# Tuning a nanobody against an immunity protein, swap by swap

The target is an immunity protein 35 domain-containing protein from Flavobacteriales: MNLTEKEAIELGLKIMKDISFLFDESDNIIAVYTDKSETKVISNNSWLVGFPYGKEDYGRNVGANLIIDDELKKGIDISFRNGSITLGYDEEKDKYFVAKKFP

The binder starts as this nanobody: EVQLVESGGGLVQAGGSLRLSCAASGFTVSEKNIYWYRQAPGKQRVVVASITRSGRIYYSNSVKGRFTISRDNAKNTVYLQMNSLKPEDTAVYYCARLDLWLFFLDLHWGQGTQVTVSS

Folding the sequences together gives this model.
Amino acid sequence: MNLTEKEAIELGLKIMKDISFLFDESDNIIAVYTDKSETKVISNNSWLVGFPYGKEDYGRNVGANLIIDDELKKGIDISFRNGSITLGYDEEKDKYFVAKKFP
Amino acid sequence: EVQLVESGGGLVQAGGSLRLSCAASGFTVSEKNIYWYRQAPGKQRVVVASITRSGRIYYSNSVKGRFTISRDNAKNTVYLQMNSLKPEDTAVYYCARLDLWLFFLDLHWGQGTQVTVSS
């Protein structure tokens, strides 16, 4: 683990603010460490950071899963119920942006 | 019913060792990512170690080289061997299983076991 759990959550909060992604800040934010072999969408070991934003599916919580590459220390992708976002990073402004959005 | 039961905590002097156990029931422990967390009084829970389904192992920098996570599939149990214990390791230790639905992350927690390291 290169980032701490706290650093991963802090970077996640910055990313969501940069791209104006709304979530429930009063709820618990979960960050879990995962191996690149556990998912098809990551190239390196990563933090998965979950941002809850409401209840759906018969009262189950829903959220957005942010992938932070632990080697690069950068946000890569956000997955949520209605789509996904590929992140871009502007080094001069130190600011993330939406590079691609699906659909 | 999914359950995780931690045991093996206690009082130990600095420099000492303890082995924690996380006995799983209601699921096969090798099919899930398992994490050890700890919570010191007045602090947030923080991850200290993890083992993936495939057996990859990760440690926080605060415990690397002192703690060893392992898994015994025959006993459906995950262990945390804690060596060279420091007063800063005093905490309630929890094991947790990652549940990952499509776009919802959750952790299933055990009840915790107290570790107290005296100087």
């Amino acid at each position: 683990m290169n980032l701490t759990e706290k650093e991963a959550i802090e970077l996640g909060l910055k990313i969501m603010k940069d791209i104006s992604f709304l979530f429930d800040e009063s709820d618990n934010i979960i960050a879990v460490y995962t191996d690149k072999s556990e998912t098809k969408v990551i190239s390196n070991n990563s933090w998965l950071v979950g941002f809850p934003y409401g209840k759906e599916d018969y009262g189950r919580n829903v959220g957005a899963n942010l992938i932070i590459d632990d080697e690069l220390k950068k946000g890569i992708d956000i997955s949520f119920r209605n789509g996904s976002i590929t992140l871009g990073y502007d080094e001069e402004k130190d600011k993330y942006f939406v590079a691609k959005k699906f659909p | 019913e999914v359950q995780l039961v931690e045991s093996g905590g206690g009082l130990v002097q600095a420099g000492g060792s303890l082995r924690l156990s996380c006995a799983a029931s209601g699921f096969t422990v090798s099919e899930k990512n398992i994490y050890w967390y700890r919570q010191a009084p007045g602090k947030q829970r923080v991850v200290v170690a993890s083992i993936t389904r495939s057996g990859r192992i990760y440690y926080s920098n605060s415990v690397k080289g002192r703690f060893t996570i392992s898994r015994d599939n025959a006993k459906n149990t995950v262990y945390l061997q804690m060596n060279s214990l420091k007063p800063e390791d005093t905490a309630v230790y929890y094991c947790a299983r990652l549940d990952l639905w499509l776009f919802f992350l959750d952790l299933h927690w055990g009840q915790g076991t107290q570790v107290t390291v005296s100087s």

The site centers on the target's β-strands, which present hydrophobic residues such as Ile30, Val32 and Leu48. Beside them runs a polar stretch from Asp35 to Glu38.

All structures and outcomes here are computed, and none is measured. Residues are numbered sequentially along each chain, not by an antibody scheme. Every swap is made in one of the nanobody's binding loops (CDR1 to CDR3), and each mutant is built on the running best and compared with it.

## 1. What does Asn33→Arg do?

The starting design has no reliable placement on the target, so the contacts of its CDR1 residue Asn33 are unknown. The mutant ranks worse, and the start remains the running best. The arginine version cannot be placed either, leaving no structural explanation.

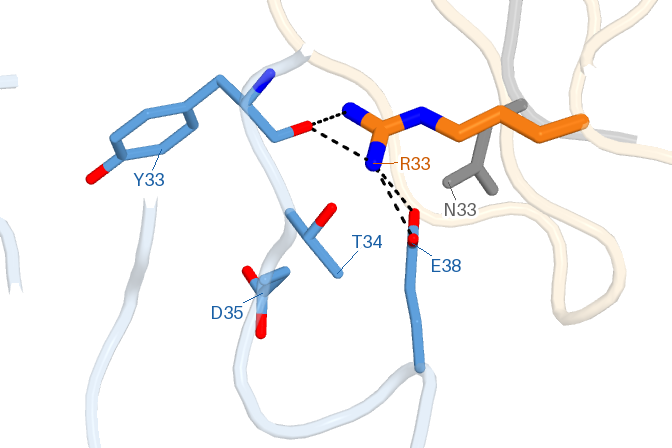
Asn33→Arg is shown with the old side chain in gray, the new one in orange, and target Tyr33, Thr34, Asp35 and Glu38 in blue. Dashes in these pictures mark polar contacts in a single prediction; the discussion ignores those that don't recur across predictions.

## 2. How does Leu105→Pro fare?

Leu105, in CDR3, likewise has no contacts we can trust. This mutant scores above the start and becomes the running best. The nanobody now has a defined position, with Pro105 against target Gly50 and Asn65. Proline restricts the backbone and may hold the loop in a shape that fits the strands.

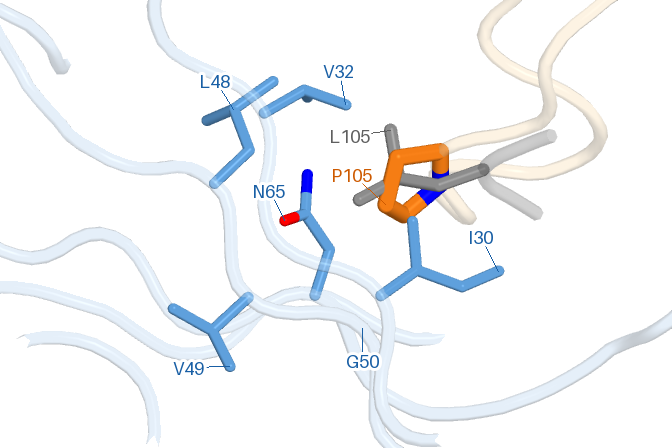
Leu105→Pro is shown with target Ile30, Val32, Leu48, Gly50 and Asn65.

## 3. What comes of Tyr35→Trp?

Tyr35 in CDR1 rests on target Val32 and hydrogen-bonds to the backbone of target Tyr33. Computed binding drops sharply, and the swap is discarded. The complex is no longer reliably modelled, perhaps because tryptophan is bulkier and lacks tyrosine's hydroxyl.

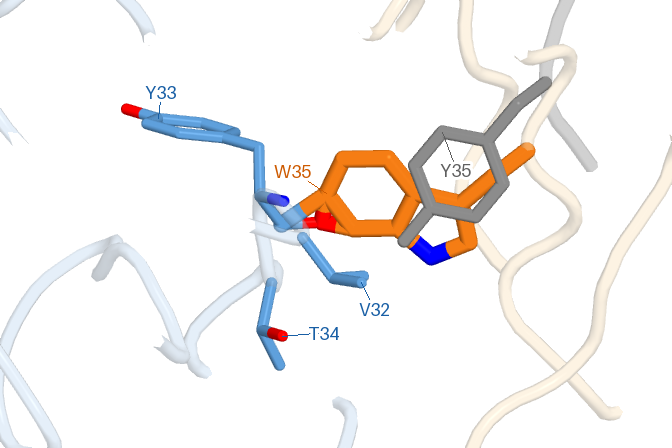
Tyr35→Trp appears beside target Val32, Tyr33 and Thr34.

## 4. Where does Tyr58→His rank?

Tyr58 in CDR2 leans on target Tyr33. The calculation favors histidine, which is carried forward. His58 keeps that contact and adds target Asp35 and Asn45, while binder Arg56 also reaches Asp35. The smaller polar ring probably suits this polar edge of the site.

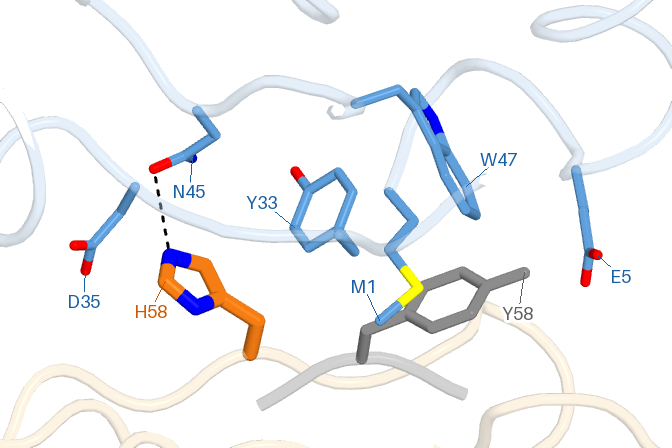
Tyr58→His is drawn with target Met1, Tyr33, Asp35 and Asn45.

## 5. What is the effect of Trp101→Tyr?

Trp101 in CDR3 lies against target Asp57 and Arg60. The mutant ranks about level with the running best, so tryptophan stays. Tyr101 keeps both partners, hydrogen-bonds to Asp57 and touches target Val62. Elsewhere, binder Arg56 gains a salt bridge to target Asp35, and binder Leu102 trades target Asp57 for Arg81. Extra contacts need not mean a better rank.

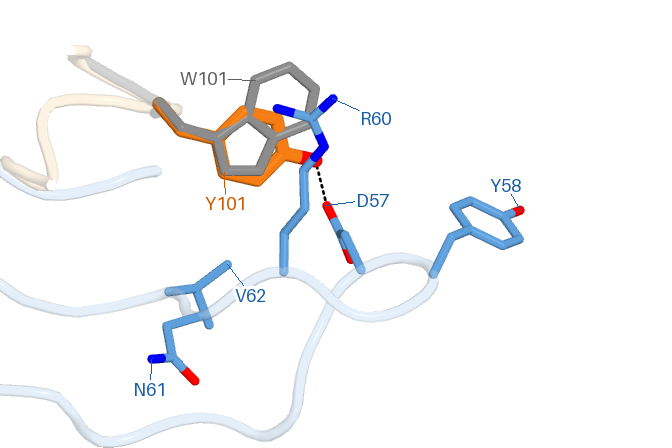
Trp101→Tyr is shown with target Asp57, Arg60 and Val62.

## 6. What happens with Leu98→Asp?

Leu98 in CDR3 sits against target Val32. The mutant scores far below the running best and is dropped. No dependable complex emerges, plausibly because a charged carboxylate is costly to bury against valine.

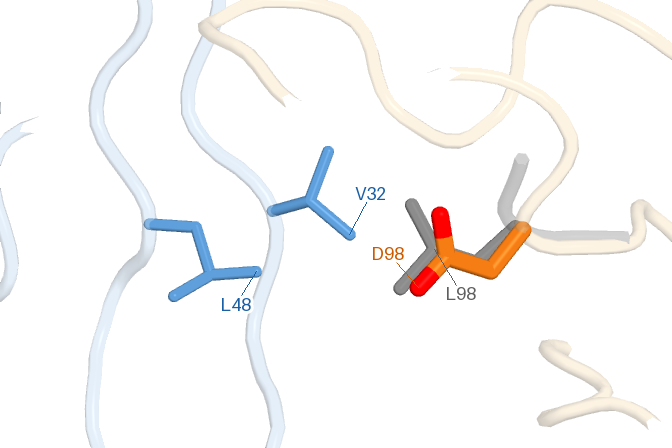
Leu98→Asp is laid onto the earlier design's pose, beside target Val32 and Leu48.

## 7. How do Arg53→His and His58→Tyr do together?

In CDR2, Arg53 forms a salt bridge with target Glu38, and His58 touches target Tyr33, Asp35 and Asn45. The pair is disfavored by the calculation, and neither swap is kept.

His53 meets target Ser37 but loses the salt bridge. Tyr58 gains a hydrogen bond to Asn45 but leaves Asp35. Tyrosine has already ranked below histidine at 58, so it probably contributes, though the two effects cannot be separated.

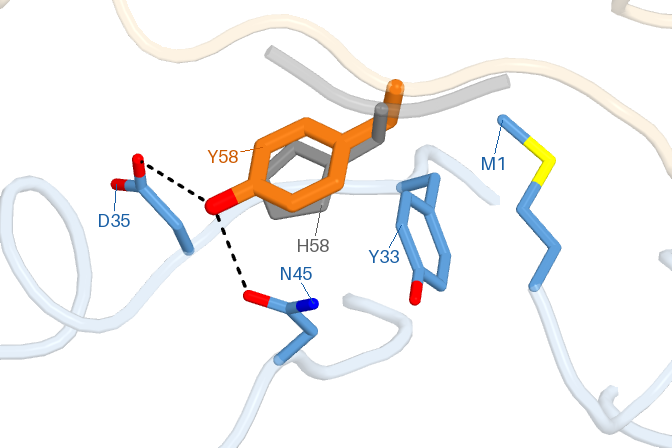
His58→Tyr appears with target Met1, Tyr33, Asp35 and Asn45.

## 8. What does Asn33→Arg do in this background?

Binder Asn33 now hydrogen-bonds to target Thr34. With arginine there, the nanobody is predicted to bind far more weakly, so asparagine stays. The mutant's placement is uncertain, and the long, charged side chain may not fit where a short amide does.

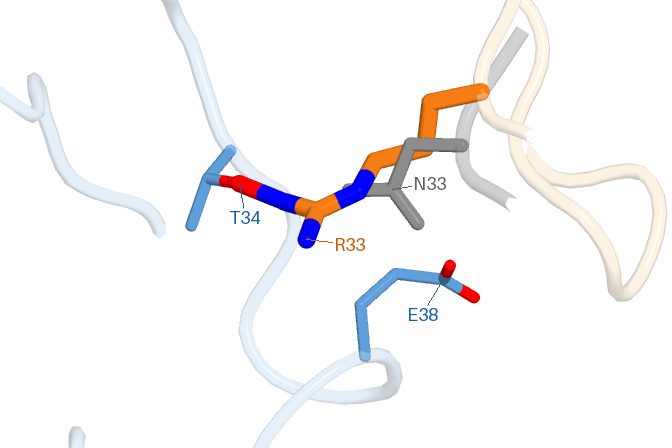
Asn33→Arg is drawn beside target Thr34 and Glu38.

## 9. How does Phe103→Gly compare?

Phe103 in CDR3 touches target Ser79 and Phe80, and its backbone hydrogen-bonds to target Asn65. Computed binding goes up, making this the running best. Gly103 retains only the backbone bond. Binder Tyr59 gains a backbone hydrogen bond with target Met1, while binder Leu102 leaves target Asp57. Removing the ring may let the nanobody settle more comfortably.

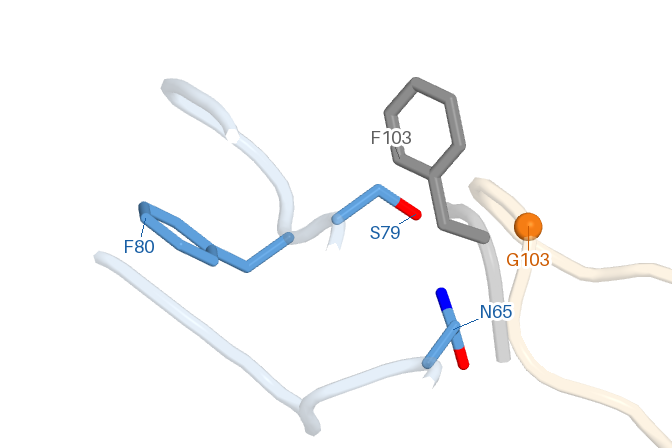
Phe103→Gly is shown with target Asn65, Ser79 and Phe80.

## 10. What comes of Tyr59→Phe?

Tyr59 in CDR2 bonds to target Met1, backbone to backbone. Computed binding is essentially unchanged, and tyrosine is retained. Phe59 makes the same bond, which likely explains why the hydroxyl matters little.

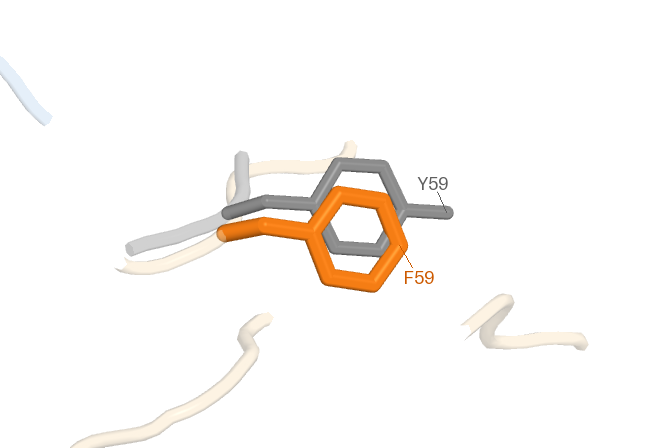
Tyr59→Phe is shown with no target residue near enough to draw.

## 11. Where does Leu98→Tyr land?

Binder Leu98 still contacts target Val32. The mutant ranks far worse and is set aside. It has no trustworthy position on the target, which suggests that tyrosine is too large or too polar for this spot.

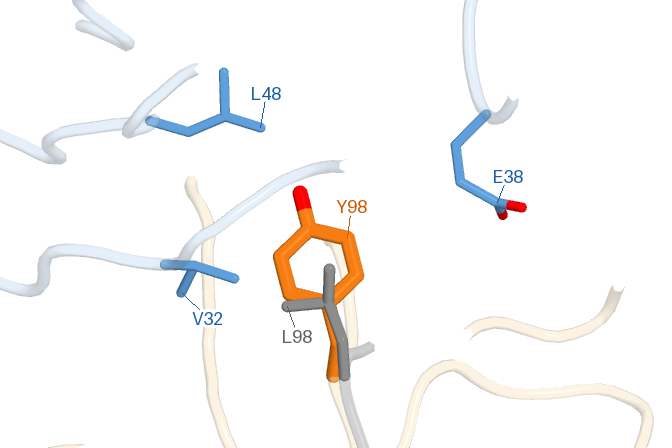
Leu98→Tyr appears with target Val32, Glu38 and Leu48.

## 12. What about Arg56→Gln with Pro105→Tyr?

Arg56 in CDR2 touches target Asp35 and Lys36, close to the lysine's like charge. Binder Pro105 covers target Ile30, Leu48 and Gly50. The calculation strongly disfavors the pair, so the running best stands. The mutant cannot be placed with confidence. An altered CDR3 shape or the loss of a positive charge near Asp35 could be responsible.

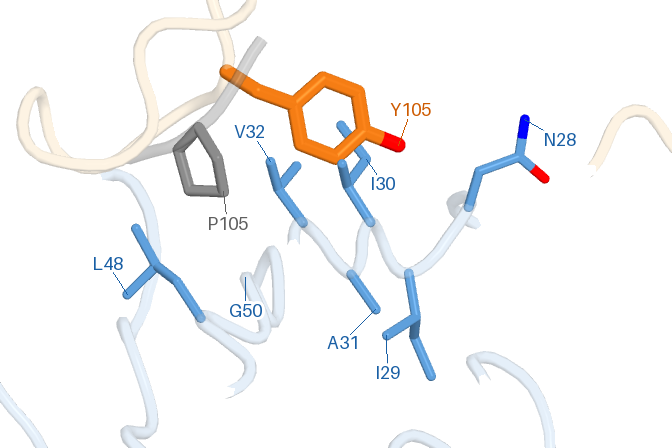
Pro105→Tyr is laid onto the earlier design's pose, with target Ile30, Val32, Leu48 and Gly50.

## 13. How does Tyr35→Arg fare?

Binder Tyr35 contacts target Val32 and bonds to the backbone of target Tyr33. Arginine scores far below it and is rejected, with no reliable complex to inspect. Since tryptophan also does badly, the position seems to need tyrosine's particular pairing of ring and hydroxyl.

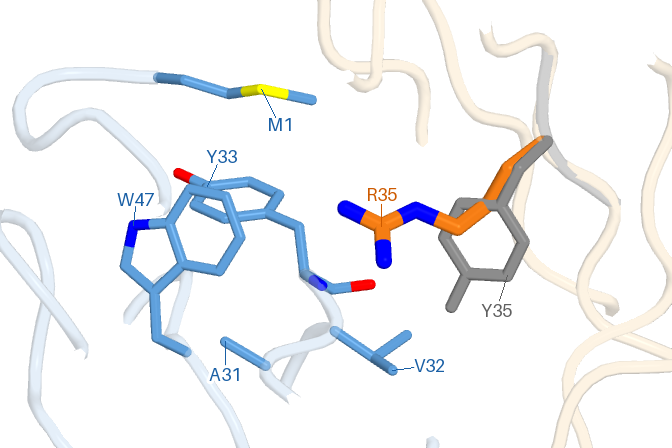
Tyr35→Arg is laid onto the earlier design's pose, near target Val32, Tyr33 and Trp47.

## 14. What does Gly103→Tyr do?

Binder Gly103 holds target Asn65 through a backbone hydrogen bond. The mutant is predicted to bind more weakly, so glycine remains. Tyr103 keeps the bond and adds nothing. With both aromatic residues ranking below glycine, small size or backbone freedom probably matters here.

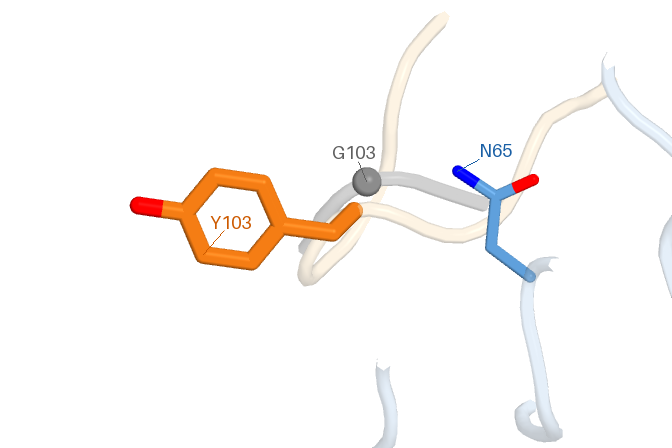
Gly103→Tyr is drawn beside target Asn65.

## 15. What happens with Thr52→Ala?

Thr52 in CDR2 touches target Asp35 and hydrogen-bonds to it. The mutant ranks better and takes over as the running best. Ala52 stays in contact without the bond. The contacts do not explain the gain, though a smaller side chain might ease crowding around the aspartate.

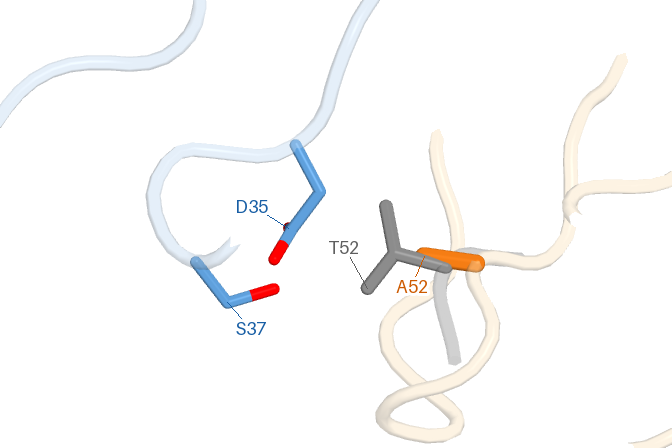
Thr52→Ala is shown with target Asp35 and Ser37.

## 16. How does Pro105→Ile compare?

Binder Pro105 lies over target Ile30, Leu48 and Gly50. Computed binding falls steeply, and proline is kept.

Ile105 meets target Val32, Leu48, Val49 and Asn65. The wider interface shifts too: binder Val47 reaches target Glu5 and Trp47, while the backbone bond to target Met1 is among the contacts lost. Leucine and isoleucine both trail proline, so loop shape likely counts for more than hydrophobicity.

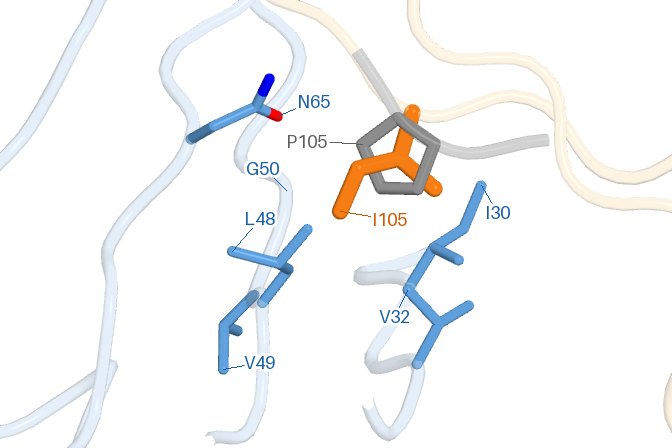
Pro105→Ile appears with target Ile30, Val32, Leu48, Val49, Gly50 and Asn65.

## 17. What about Ser54→Val with Arg56→His?

In CDR2, Ser54 hydrogen-bonds to target Asp35. Arg56 forms a salt bridge with the same aspartate but also touches the target's positive Lys36. This mutant is predicted to bind more tightly, and both swaps are carried forward.

Val54 rests on target Ser37, His56 hydrogen-bonds to Asp35, and binder Tyr35 now presses against target Tyr33. Relief of charge repulsion and the new packing may both help, but neither swap can be credited alone.

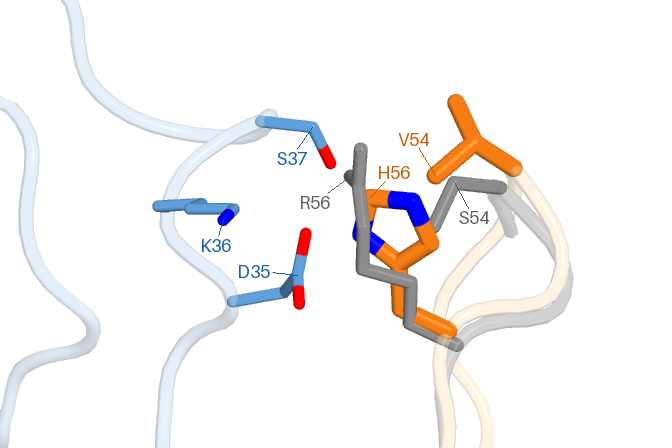
Ser54→Val and Arg56→His are shown with target Asp35, Lys36 and Ser37.

## 18. Where does Leu98→Val rank?

Binder Leu98 has target Val32 as its partner. The mutant ranks far worse, so leucine stays. Val98 still touches Val32, and binder Val47 picks up target Glu5 and Trp47, as in the Pro105→Ile mutant. The shorter, β-branched side chain may tip the nanobody into a poorer fit.

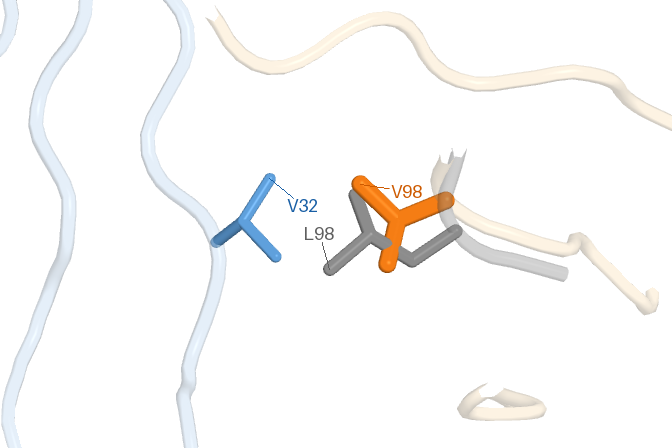
Leu98→Val is drawn beside target Val32.

## 19. What is the effect of Leu107→Phe?

Leu107 in CDR3 spans target Ile30 and Val32. Computed binding goes down, and the swap is not kept. Phe107 touches only Val32, and binder Tyr35 loses its packing against target Tyr33. A rigid ring probably follows this surface less well than leucine does.

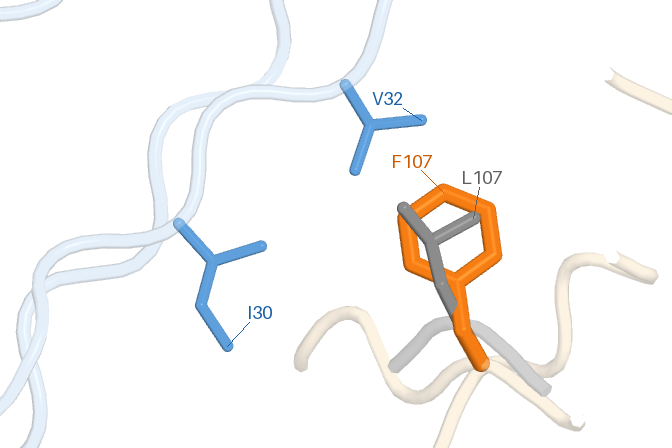
Leu107→Phe appears with target Ile30 and Val32.

## What this target wants from a binder

The overall best is mutant 17, which ranks far above the start and has a confidently predicted interface. It carries Thr52→Ala, Ser54→Val, Arg56→His, Tyr58→His, Phe103→Gly and Leu105→Pro.

Its sequence is: EVQLVESGGGLVQAGGSLRLSCAASGFTVSEKNIYWYRQAPGKQRVVVASIARVGHIHYSNSVKGRFTISRDNAKNTVYLQMNSLKPEDTAVYYCARLDLWLGFPDLHWGQGTQVTVSS

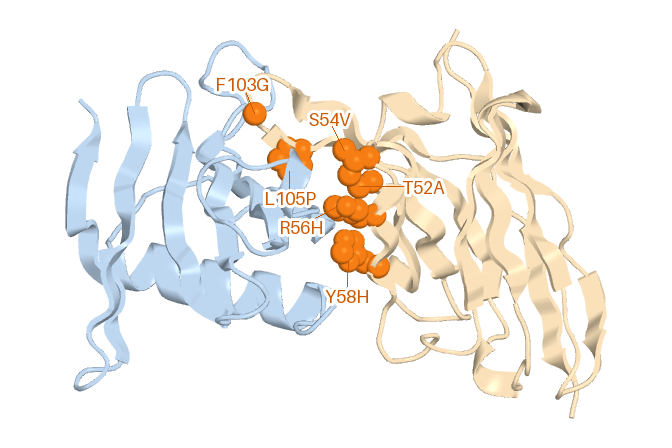
The final complex shows the target in pale blue and the binder in pale orange, with side chains that differ from the start as orange spheres.

Over the target's strands, the predictions favor a closely fitted, hydrophobic CDR3. Binder Leu98 meets target Val32, Leu107 spans Ile30 and Val32, and Pro105 covers both along with Leu48 and Gly50. Binder Phe104, never swapped, lies across a broad patch that includes target Phe51 and Pro52. Next to it, glycine is preferred at 103, where the backbone bonds to target Asn65.

Along the polar stretch, the favored design surrounds target Asp35 with a small Ala52 and hydrogen-bonding histidines at 56 and 58. Binder Val54, tested only together with His56, touches target Ser37, and binder Arg53 pairs with target Glu38. In CDR1, the predictions favor asparagine over arginine at 33, and a tyrosine at 35 that bonds to the target's backbone.

The tested swaps at binder positions 59 and 101 make little difference. The calculation disfavors aromatic rings at 103 and 107, tryptophan or arginine at 35, and leucine or isoleucine in place of Pro105. At 98, charged, larger and smaller replacements all rank far below leucine, so matching this target appears to take shape as well as hydrophobicity.